Client: The target is a putative endonuclease containing a URI domain, from Alphaproteobacteria, possibly just one domain of the protein.

Its sequence: MEREKQGGWVYIMADRYRGTIYVGSTADLAFRMTQHRKGQGSKFCAEYGLTRLVWMELLPTMQEAMDQEKCVKRWRREWKFALIEKGNPNWCDLFDNILN

The starting nanobody: QVQLVESGGGLVQAGGSLRLSCAASGFTDGIFEMGWYRQAPGKQRELVAAIDTGGGTQYADFVEGRFTISRGNAKNTVYLQMNSLSVEDTAVYYCATFVFLTGPRLRRYWGQGTQVTVSS

Modelled complex:
Amino acid sequence: MEREKQGGWVYIMADRYRGTIYVGSTADLAFRMTQHRKGQGSKFCAEYGLTRLVWMELLPTMQEAMDQEKCVKRWRREWKFALIEKGNPNWCDLFDNILN
Amino acid sequence: QVQLVESGGGLVQAGGSLRLSCAASGFTDGIFEMGWYRQAPGKQRELVAAIDTGGGTQYADFVEGRFTISRGNAKNTVYLQMNSLSVEDTAVYYCATFVFLTGPRLRRYWGQGTQVTVSS
Repeated sequence: MEREKQGGWVYIMADRYRGTIYVGSTADLAFRMTQHRKGQGSKFCAEYGLTRLVWMELLPTMQEAMDQEKCVKRWRREWKFALIEKGNPNWCDLFDNILN
Repeated sequence: QVQLVESGGGLVQAGGSLRLSCAASGFTDGIFEMGWYRQAPGKQRELVAAIDTGGGTQYADFVEGRFTISRGNAKNTVYLQMNSLSVEDTAVYYCATFVFLTGPRLRRYWGQGTQVTVSS
């Protein structure tokens, strides 16, 4: 069974190291990231050029992903930085990690 | 695997004060932050205050300096001092925490909640 059909992703986009960030959620991360890279993901991401995926997590349900998105979105920048840097200290684009 | 136990709720007159406490137990090494949320009947649950392990804090705008979040000597206990309470502060208050599990995996745990009732 495909995990993306049964769960939900919460993720963070950025333009550069410690730059402008966007927190989102989606049922289909690969599709959503393709939209973002084409400037079709969100008006905010398109306007500010946020194409780099710097953090993501799969949760058991889309509702849990949406709830976590709402909490993380309100976090201080320092907490969002710490979240990203726990596993991705250089803010590398993780888009290739979600391919396959 | 993190258990949160709240205490300190109750009935208080408007203008009064309460101090809420929350203790975390179980797998506490991965705790990133702890905080308080509240939910009034018919409303969505909303952040009140949160504090990270280094002492950095975040408050909701409606707090307006009336509430202070703090940590106990051990980082797995937090307090919410609530002053100048009004009827609009009546809600169930939930302790919550974000915990890093394996690698960058982030999970949130909730306490059972404690009722705060402010009478006029």

Where is the site?

Consultant: It spans a helical surface from Glu64 to Gly87, including loop residues Trp75 and Arg76, and a strand from Trp55 to Leu59. Numbering is sequential along each chain, with no antibody scheme, and all substitutions are in the binder. Structures and outcomes alike are computed, not measured experimentally.

Client: What does Glu33Asp + Asp52Met do in the first trial?

Consultant: It gives a far poorer predicted binder than the start. Glu33 in CDR1 only grazes target Trp75 and Trp79, while Asp52 in CDR2 hydrogen-bonds to Trp79. Methionine probably forfeits that bond, but the variant cannot be placed reliably.

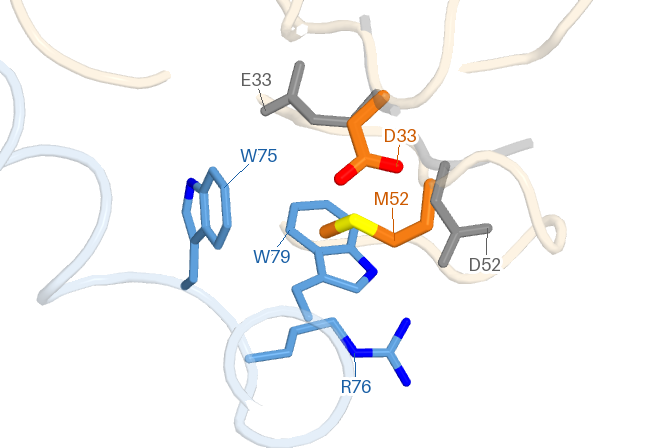
Glu33Asp + Asp52Met is overlaid on the earlier pose near Trp75, Arg76 and Trp79, with old side chains gray, new ones orange and target residues blue. Here and below, any dashes link polar atoms that lie close in one sampled model; a bond that most other predictions lack is treated as absent in the text.

Client: And Ile51Val + Arg108Lys?

Consultant: The modelled interaction gets weaker. In the start, Ile51 hardly reaches target Trp79, and Arg108 in CDR3 rests against target Cys71. Both substitutions are conservative, and with the new placement uncertain, neither can be singled out.

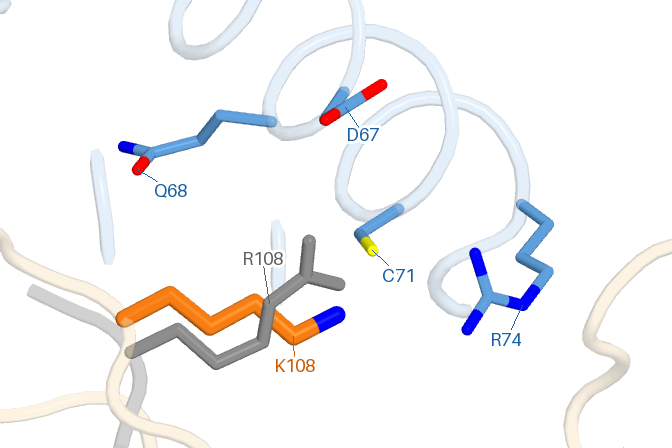
Arg108Lys is shown with target Asp67, Gln68, Cys71 and Arg74.

Client: What about Phe98Tyr + Arg107Leu?

Consultant: That is predicted to be very harmful. Phe98 in CDR3 sits against target Gln68, Cys71 and Trp75, while Arg107 skims the strand. An added hydroxyl may suit that ring's surroundings poorly, though no dependable structure supports this.

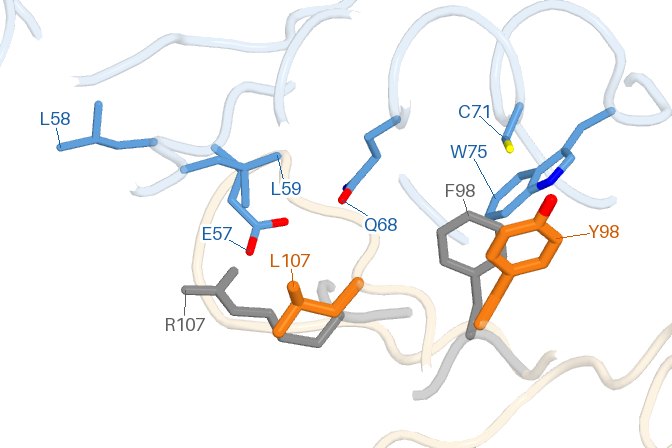
Phe98Tyr + Arg107Leu is overlaid on the earlier pose near target Glu57, Leu59, Cys71 and Trp75.

Client: How does Arg105Ser + Leu106Val fare?

Consultant: It is a much poorer predicted binder, so the start stays. Arg105 only brushes target Glu57, but Leu106 bonds to it through its backbone and touches target Trp75 and Leu83. Shorter valine might miss those hydrophobic partners; its actual placement is unresolved.

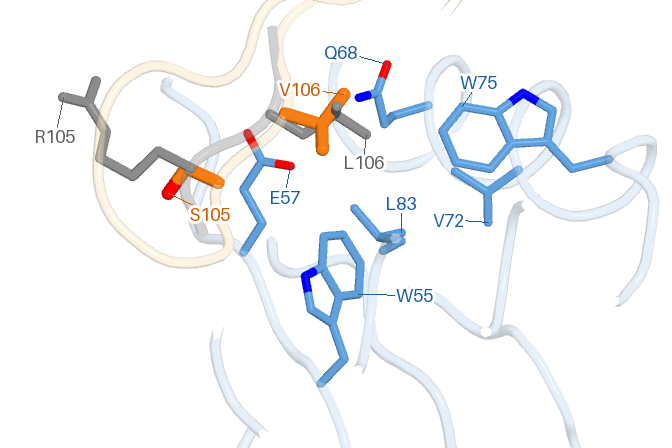
Arg105Ser + Leu106Val appears with target Glu57, Trp75 and Leu83.

Client: And Glu33Leu + Pro104Leu?

Consultant: The modelled interaction gets much stronger, making this the best design so far. Both old residues made only marginal contact. Leu33 now lies against target Trp75 and Trp79, and Leu104 against Lys86. Binder Gln58 gains a hydrogen bond to the backbone of target Arg76, while binder Arg108 meets Asp67 and bonds to Gln68. Leucine plausibly suits tryptophan rings better than a carboxylate does, but the credit belongs to the pair.

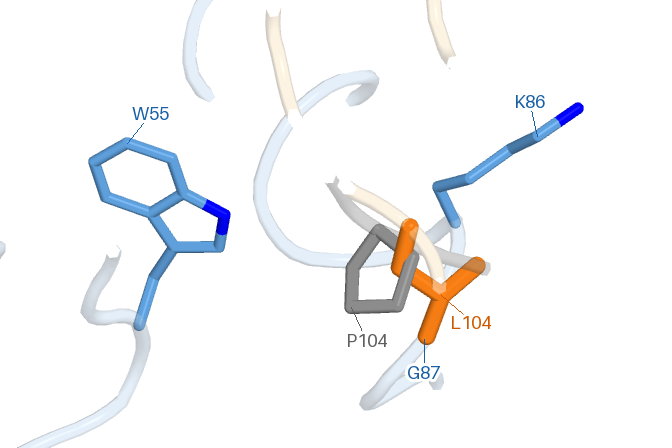
Pro104Leu is shown with target Trp55, Lys86 and Gly87.

Client: On that design, what does Gly103Pro + Leu104Ala do?

Consultant: It is predicted to be helpful. Gly103 had no steady contact; proline now leans on target Lys86, while Ala104 gives up that contact and merely skirts the strand. Proline may also stiffen CDR3. The best design so far now carries Leu33, Pro103 and Ala104.

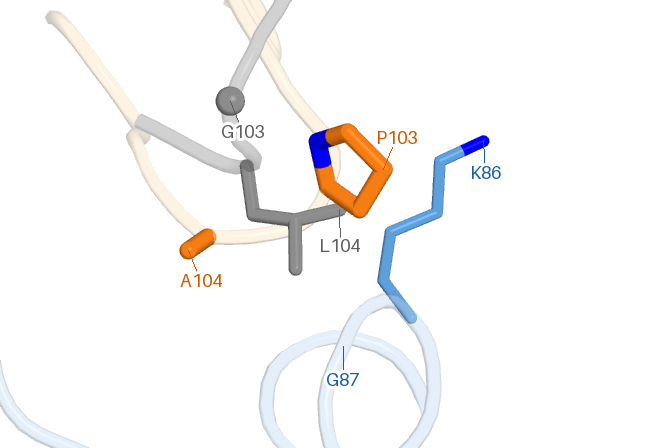
Gly103Pro + Leu104Ala appears beside target Lys86 and Gly87.

Client: What about Ala50Val + Arg105Met?

Consultant: This is a poorer predicted binder than the best design so far. Valine contacts target Trp79 as alanine did, and position 105 still only grazes Glu57. Binder Arg107, however, loses a contact it had acquired with target Leu59, perhaps through a loop shift.

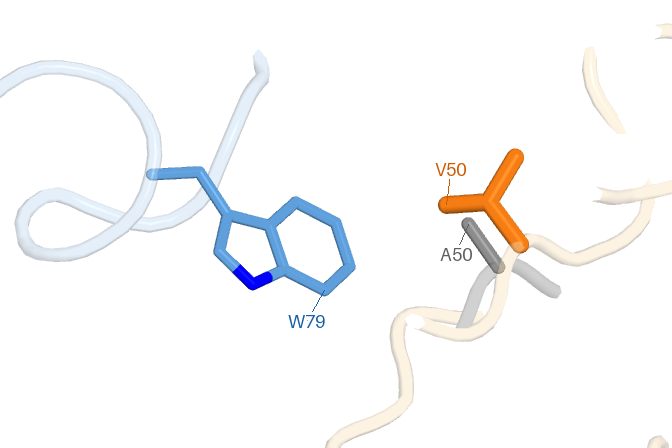
Ala50Val is shown beside target Trp79.

Client: And Leu33Tyr + Gln58Glu?

Consultant: The modelled interaction gets far weaker, with no trustworthy arrangement of the complex. Tyrosine may be too bulky where Leu33 meets the target's tryptophans. Gln58 in CDR2 bonds to the backbone of target Arg74 and Arg76, and glutamate lacks its amide hydrogen donor, so either could be responsible.

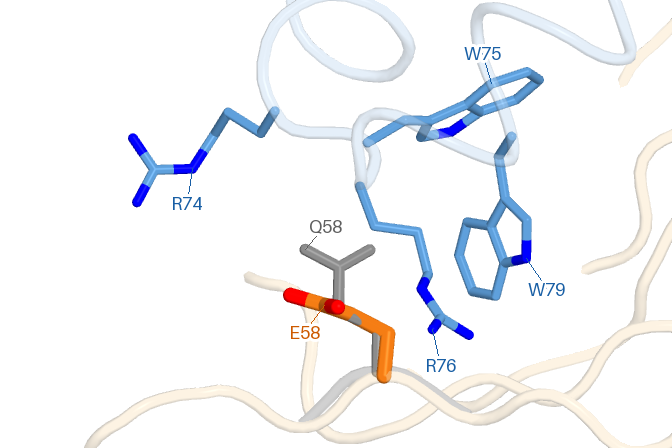
Gln58Glu appears with target Arg74, Trp75, Arg76 and Trp79.

Client: How does the trial of Asp52Ile + Phe98Thr go?

Consultant: The pair is predicted to be very harmful. Isoleucine's side chain cannot reproduce Asp52's bond to target Trp79, and threonine offers Cys71 and Trp75 much less surface than phenylalanine. These are inferences, since the variant's position is uncertain.

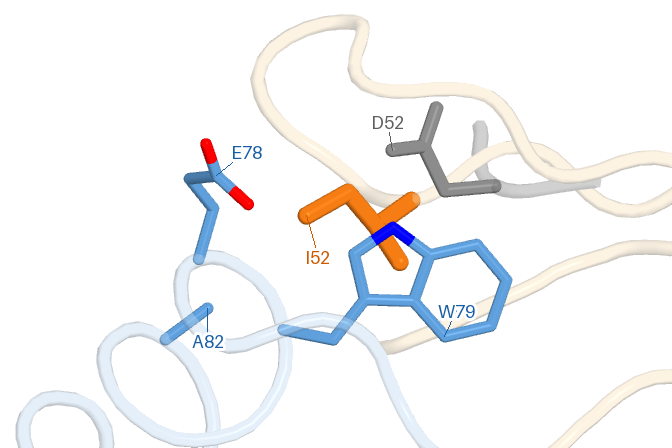
Asp52Ile is shown with target Glu78, Trp79 and Ala82.

Client: What about Phe98Asp + Pro103Val?

Consultant: A far poorer predicted binder results. Val103 keeps target Lys86 and adds a backbone-to-backbone bond with Gly87, but Asp98 loses Cys71 and scarcely reaches Trp75. The binder's framework Tyr37 also leaves Cys71, and its Arg107 loses both target Leu59 and a salt bridge to Glu57. A charge probably suits this nonpolar patch badly.

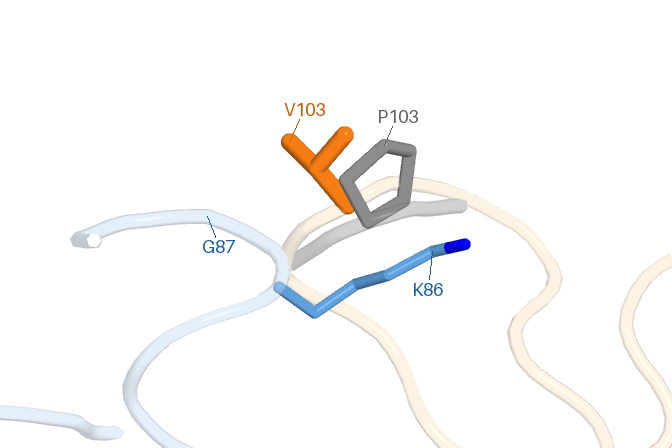
Pro103Val appears beside target Lys86 and Gly87.

Client: And Pro103Trp + Arg105Lys?

Consultant: The modelled interaction becomes much weaker. Tryptophan touches target Gly87 as well as Lys86, and Lys105 stays peripheral, yet binder Arg107 again lets go of Glu57 and Leu59. Proline may help hold the loop in shape for those strand contacts.

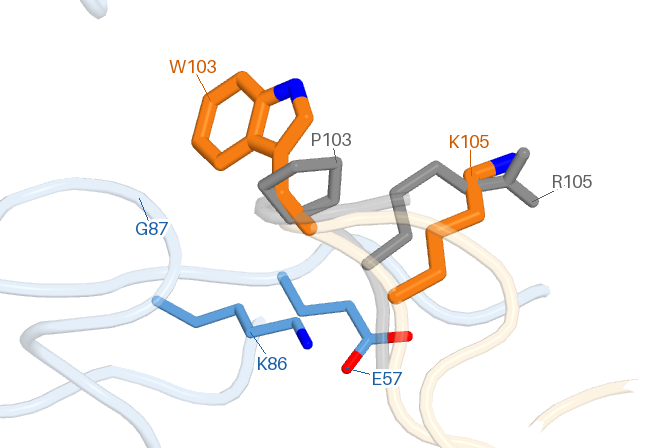
Pro103Trp + Arg105Lys is shown with target Glu57, Lys86 and Gly87.

Client: What does Phe98His + Arg108Val do?

Consultant: It is predicted to be harmful. Histidine preserves the ring contacts with target Cys71 and Trp75. Valine loses arginine's hydrogen bonds to target Gln68 and the Asp67 backbone, a plausible cost, though histidine's polarity could also matter.

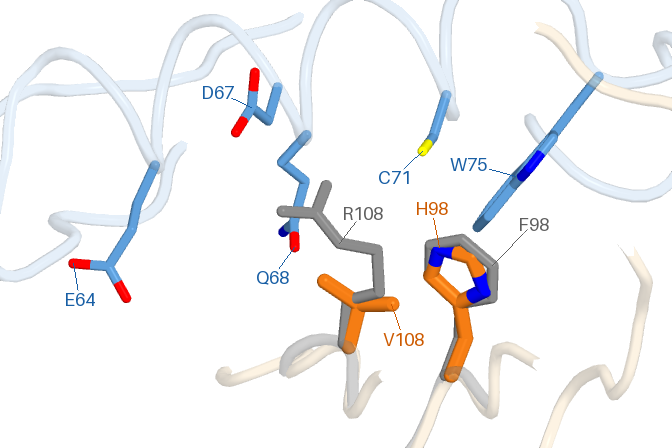
Phe98His + Arg108Val appears with target Asp67, Gln68, Cys71 and Trp75.

Client: And Asp52Ile + Phe100Trp?

Consultant: That makes a poorer predicted binder. Ile52 still touches target Trp79 but without the hydrogen bond, while Trp100 retains Leu83 and Lys86. Binder Phe32 trades Trp79 for Leu83, and binder Arg108 loses its bond to Gln68. The missing polar contacts may explain the decline.

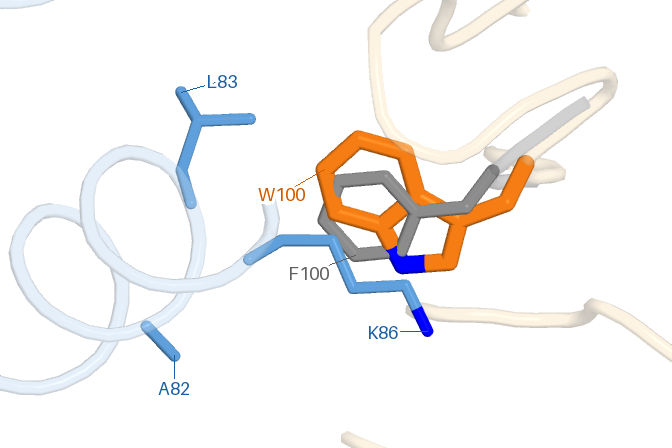
Phe100Trp is shown with target Ala82, Leu83 and Lys86.

Client: How about Phe98Tyr + Pro103Val?

Consultant: Together they are predicted to be very harmful. Tyr98 keeps target Trp75 but loses Cys71, while Val103 stays on Lys86. Binder Gln58 loses its bond to Arg76, and binder Leu106 and Arg107 leave Trp75 and Leu59, respectively. Tyrosine again accompanies a large drop, though never on its own.

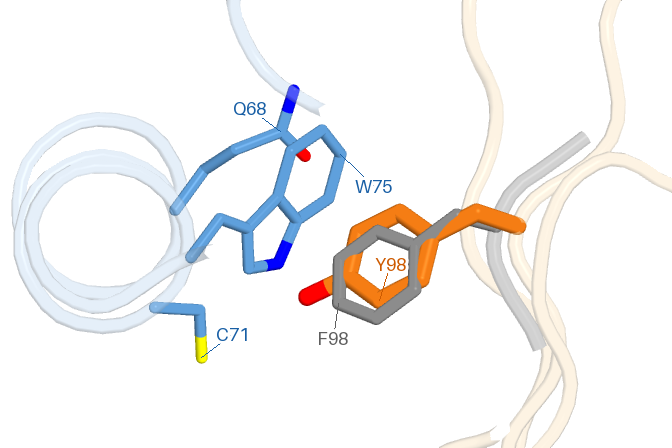
Phe98Tyr appears with target Gln68, Cys71 and Trp75.

Client: What about Phe32Tyr + Gln58Ile?

Consultant: The modelled interaction gets far weaker. Tyr32 exchanges packing against target Trp79 for a bond to its backbone. Ile58 keeps glutamine's packing but loses the bonds to target Arg74 and Arg76, suggesting that shape alone is insufficient there. Binder Tyr37 and Arg107 lose their contacts too.

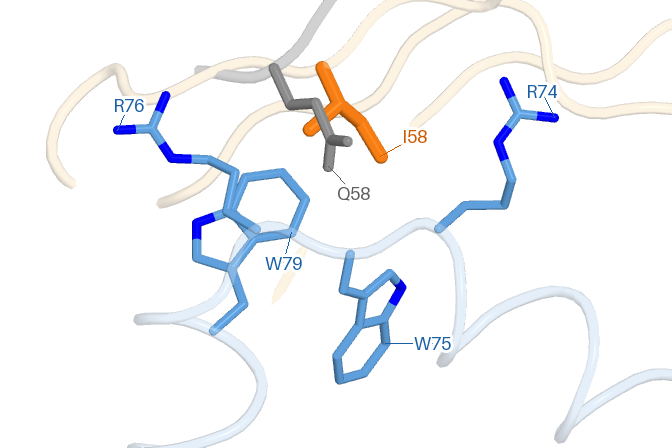
Gln58Ile is shown with target Arg74, Trp75, Arg76 and Trp79.

Client: And Asp52Leu + Phe100Gln?

Consultant: It is a much poorer predicted binder. Leu52 touches target Trp79 without bonding, and Gln100 keeps Lys86 but loses Leu83, which probably prefers a nonpolar partner. Elsewhere in the binder, Phe32 moves from Trp79 to Leu83, Tyr37 leaves Cys71, and Pro103 swaps Lys86 for Gly87 and a backbone bond to Trp55.

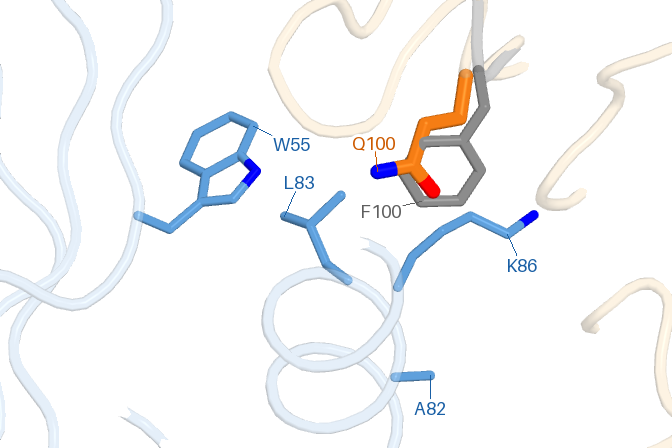
Phe100Gln appears with target Trp55, Ala82, Leu83 and Lys86.

Client: Which design is best overall?

Consultant: The one carrying Glu33Leu + Gly103Pro + Pro104Ala. It is a far better predicted binder than the start, with moderate confidence in its modelled interface.

Its sequence: QVQLVESGGGLVQAGGSLRLSCAASGFTDGIFLMGWYRQAPGKQRELVAAIDTGGGTQYADFVEGRFTISRGNAKNTVYLQMNSLSVEDTAVYYCATFVFLTPARLRRYWGQGTQVTVSS

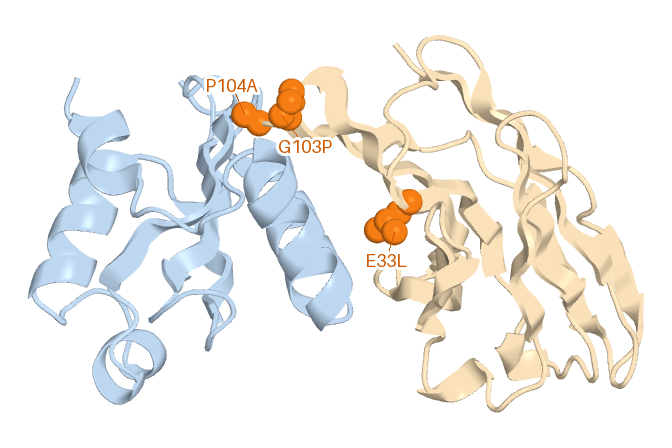
The whole final complex shows the target in pale blue, the binder in pale orange and side chains differing from the start as orange spheres.

Client: So what does this target want from a binder?

Consultant: The predictions favor nonpolar cover for target Trp75, Trp79, Cys71 and Leu83, supplied by the binder's aromatic Phe32, Tyr37, Phe98 and Phe100, aliphatic Leu33 and Leu106, and small Ala50. Beside target Lys86, they favor Pro103 followed by Ala104.

Around that core they favor specific polar partners: binder Asp52 for Trp79, Gln58 for the Arg74 and Arg76 backbone, the Thr57 backbone for Arg76, Arg107 for Glu57, and Arg108 for Asp67 and Gln68.

Because substitutions come in pairs, advice on single positions is inferred. Still, the predictions argue against more polar replacements for Phe98 or Phe100, hydrophobic residues at 52 or 58, acidic ones at 33 or 58, and bulkier ones at 103 that come with Arg107 losing its hold on the target's strand.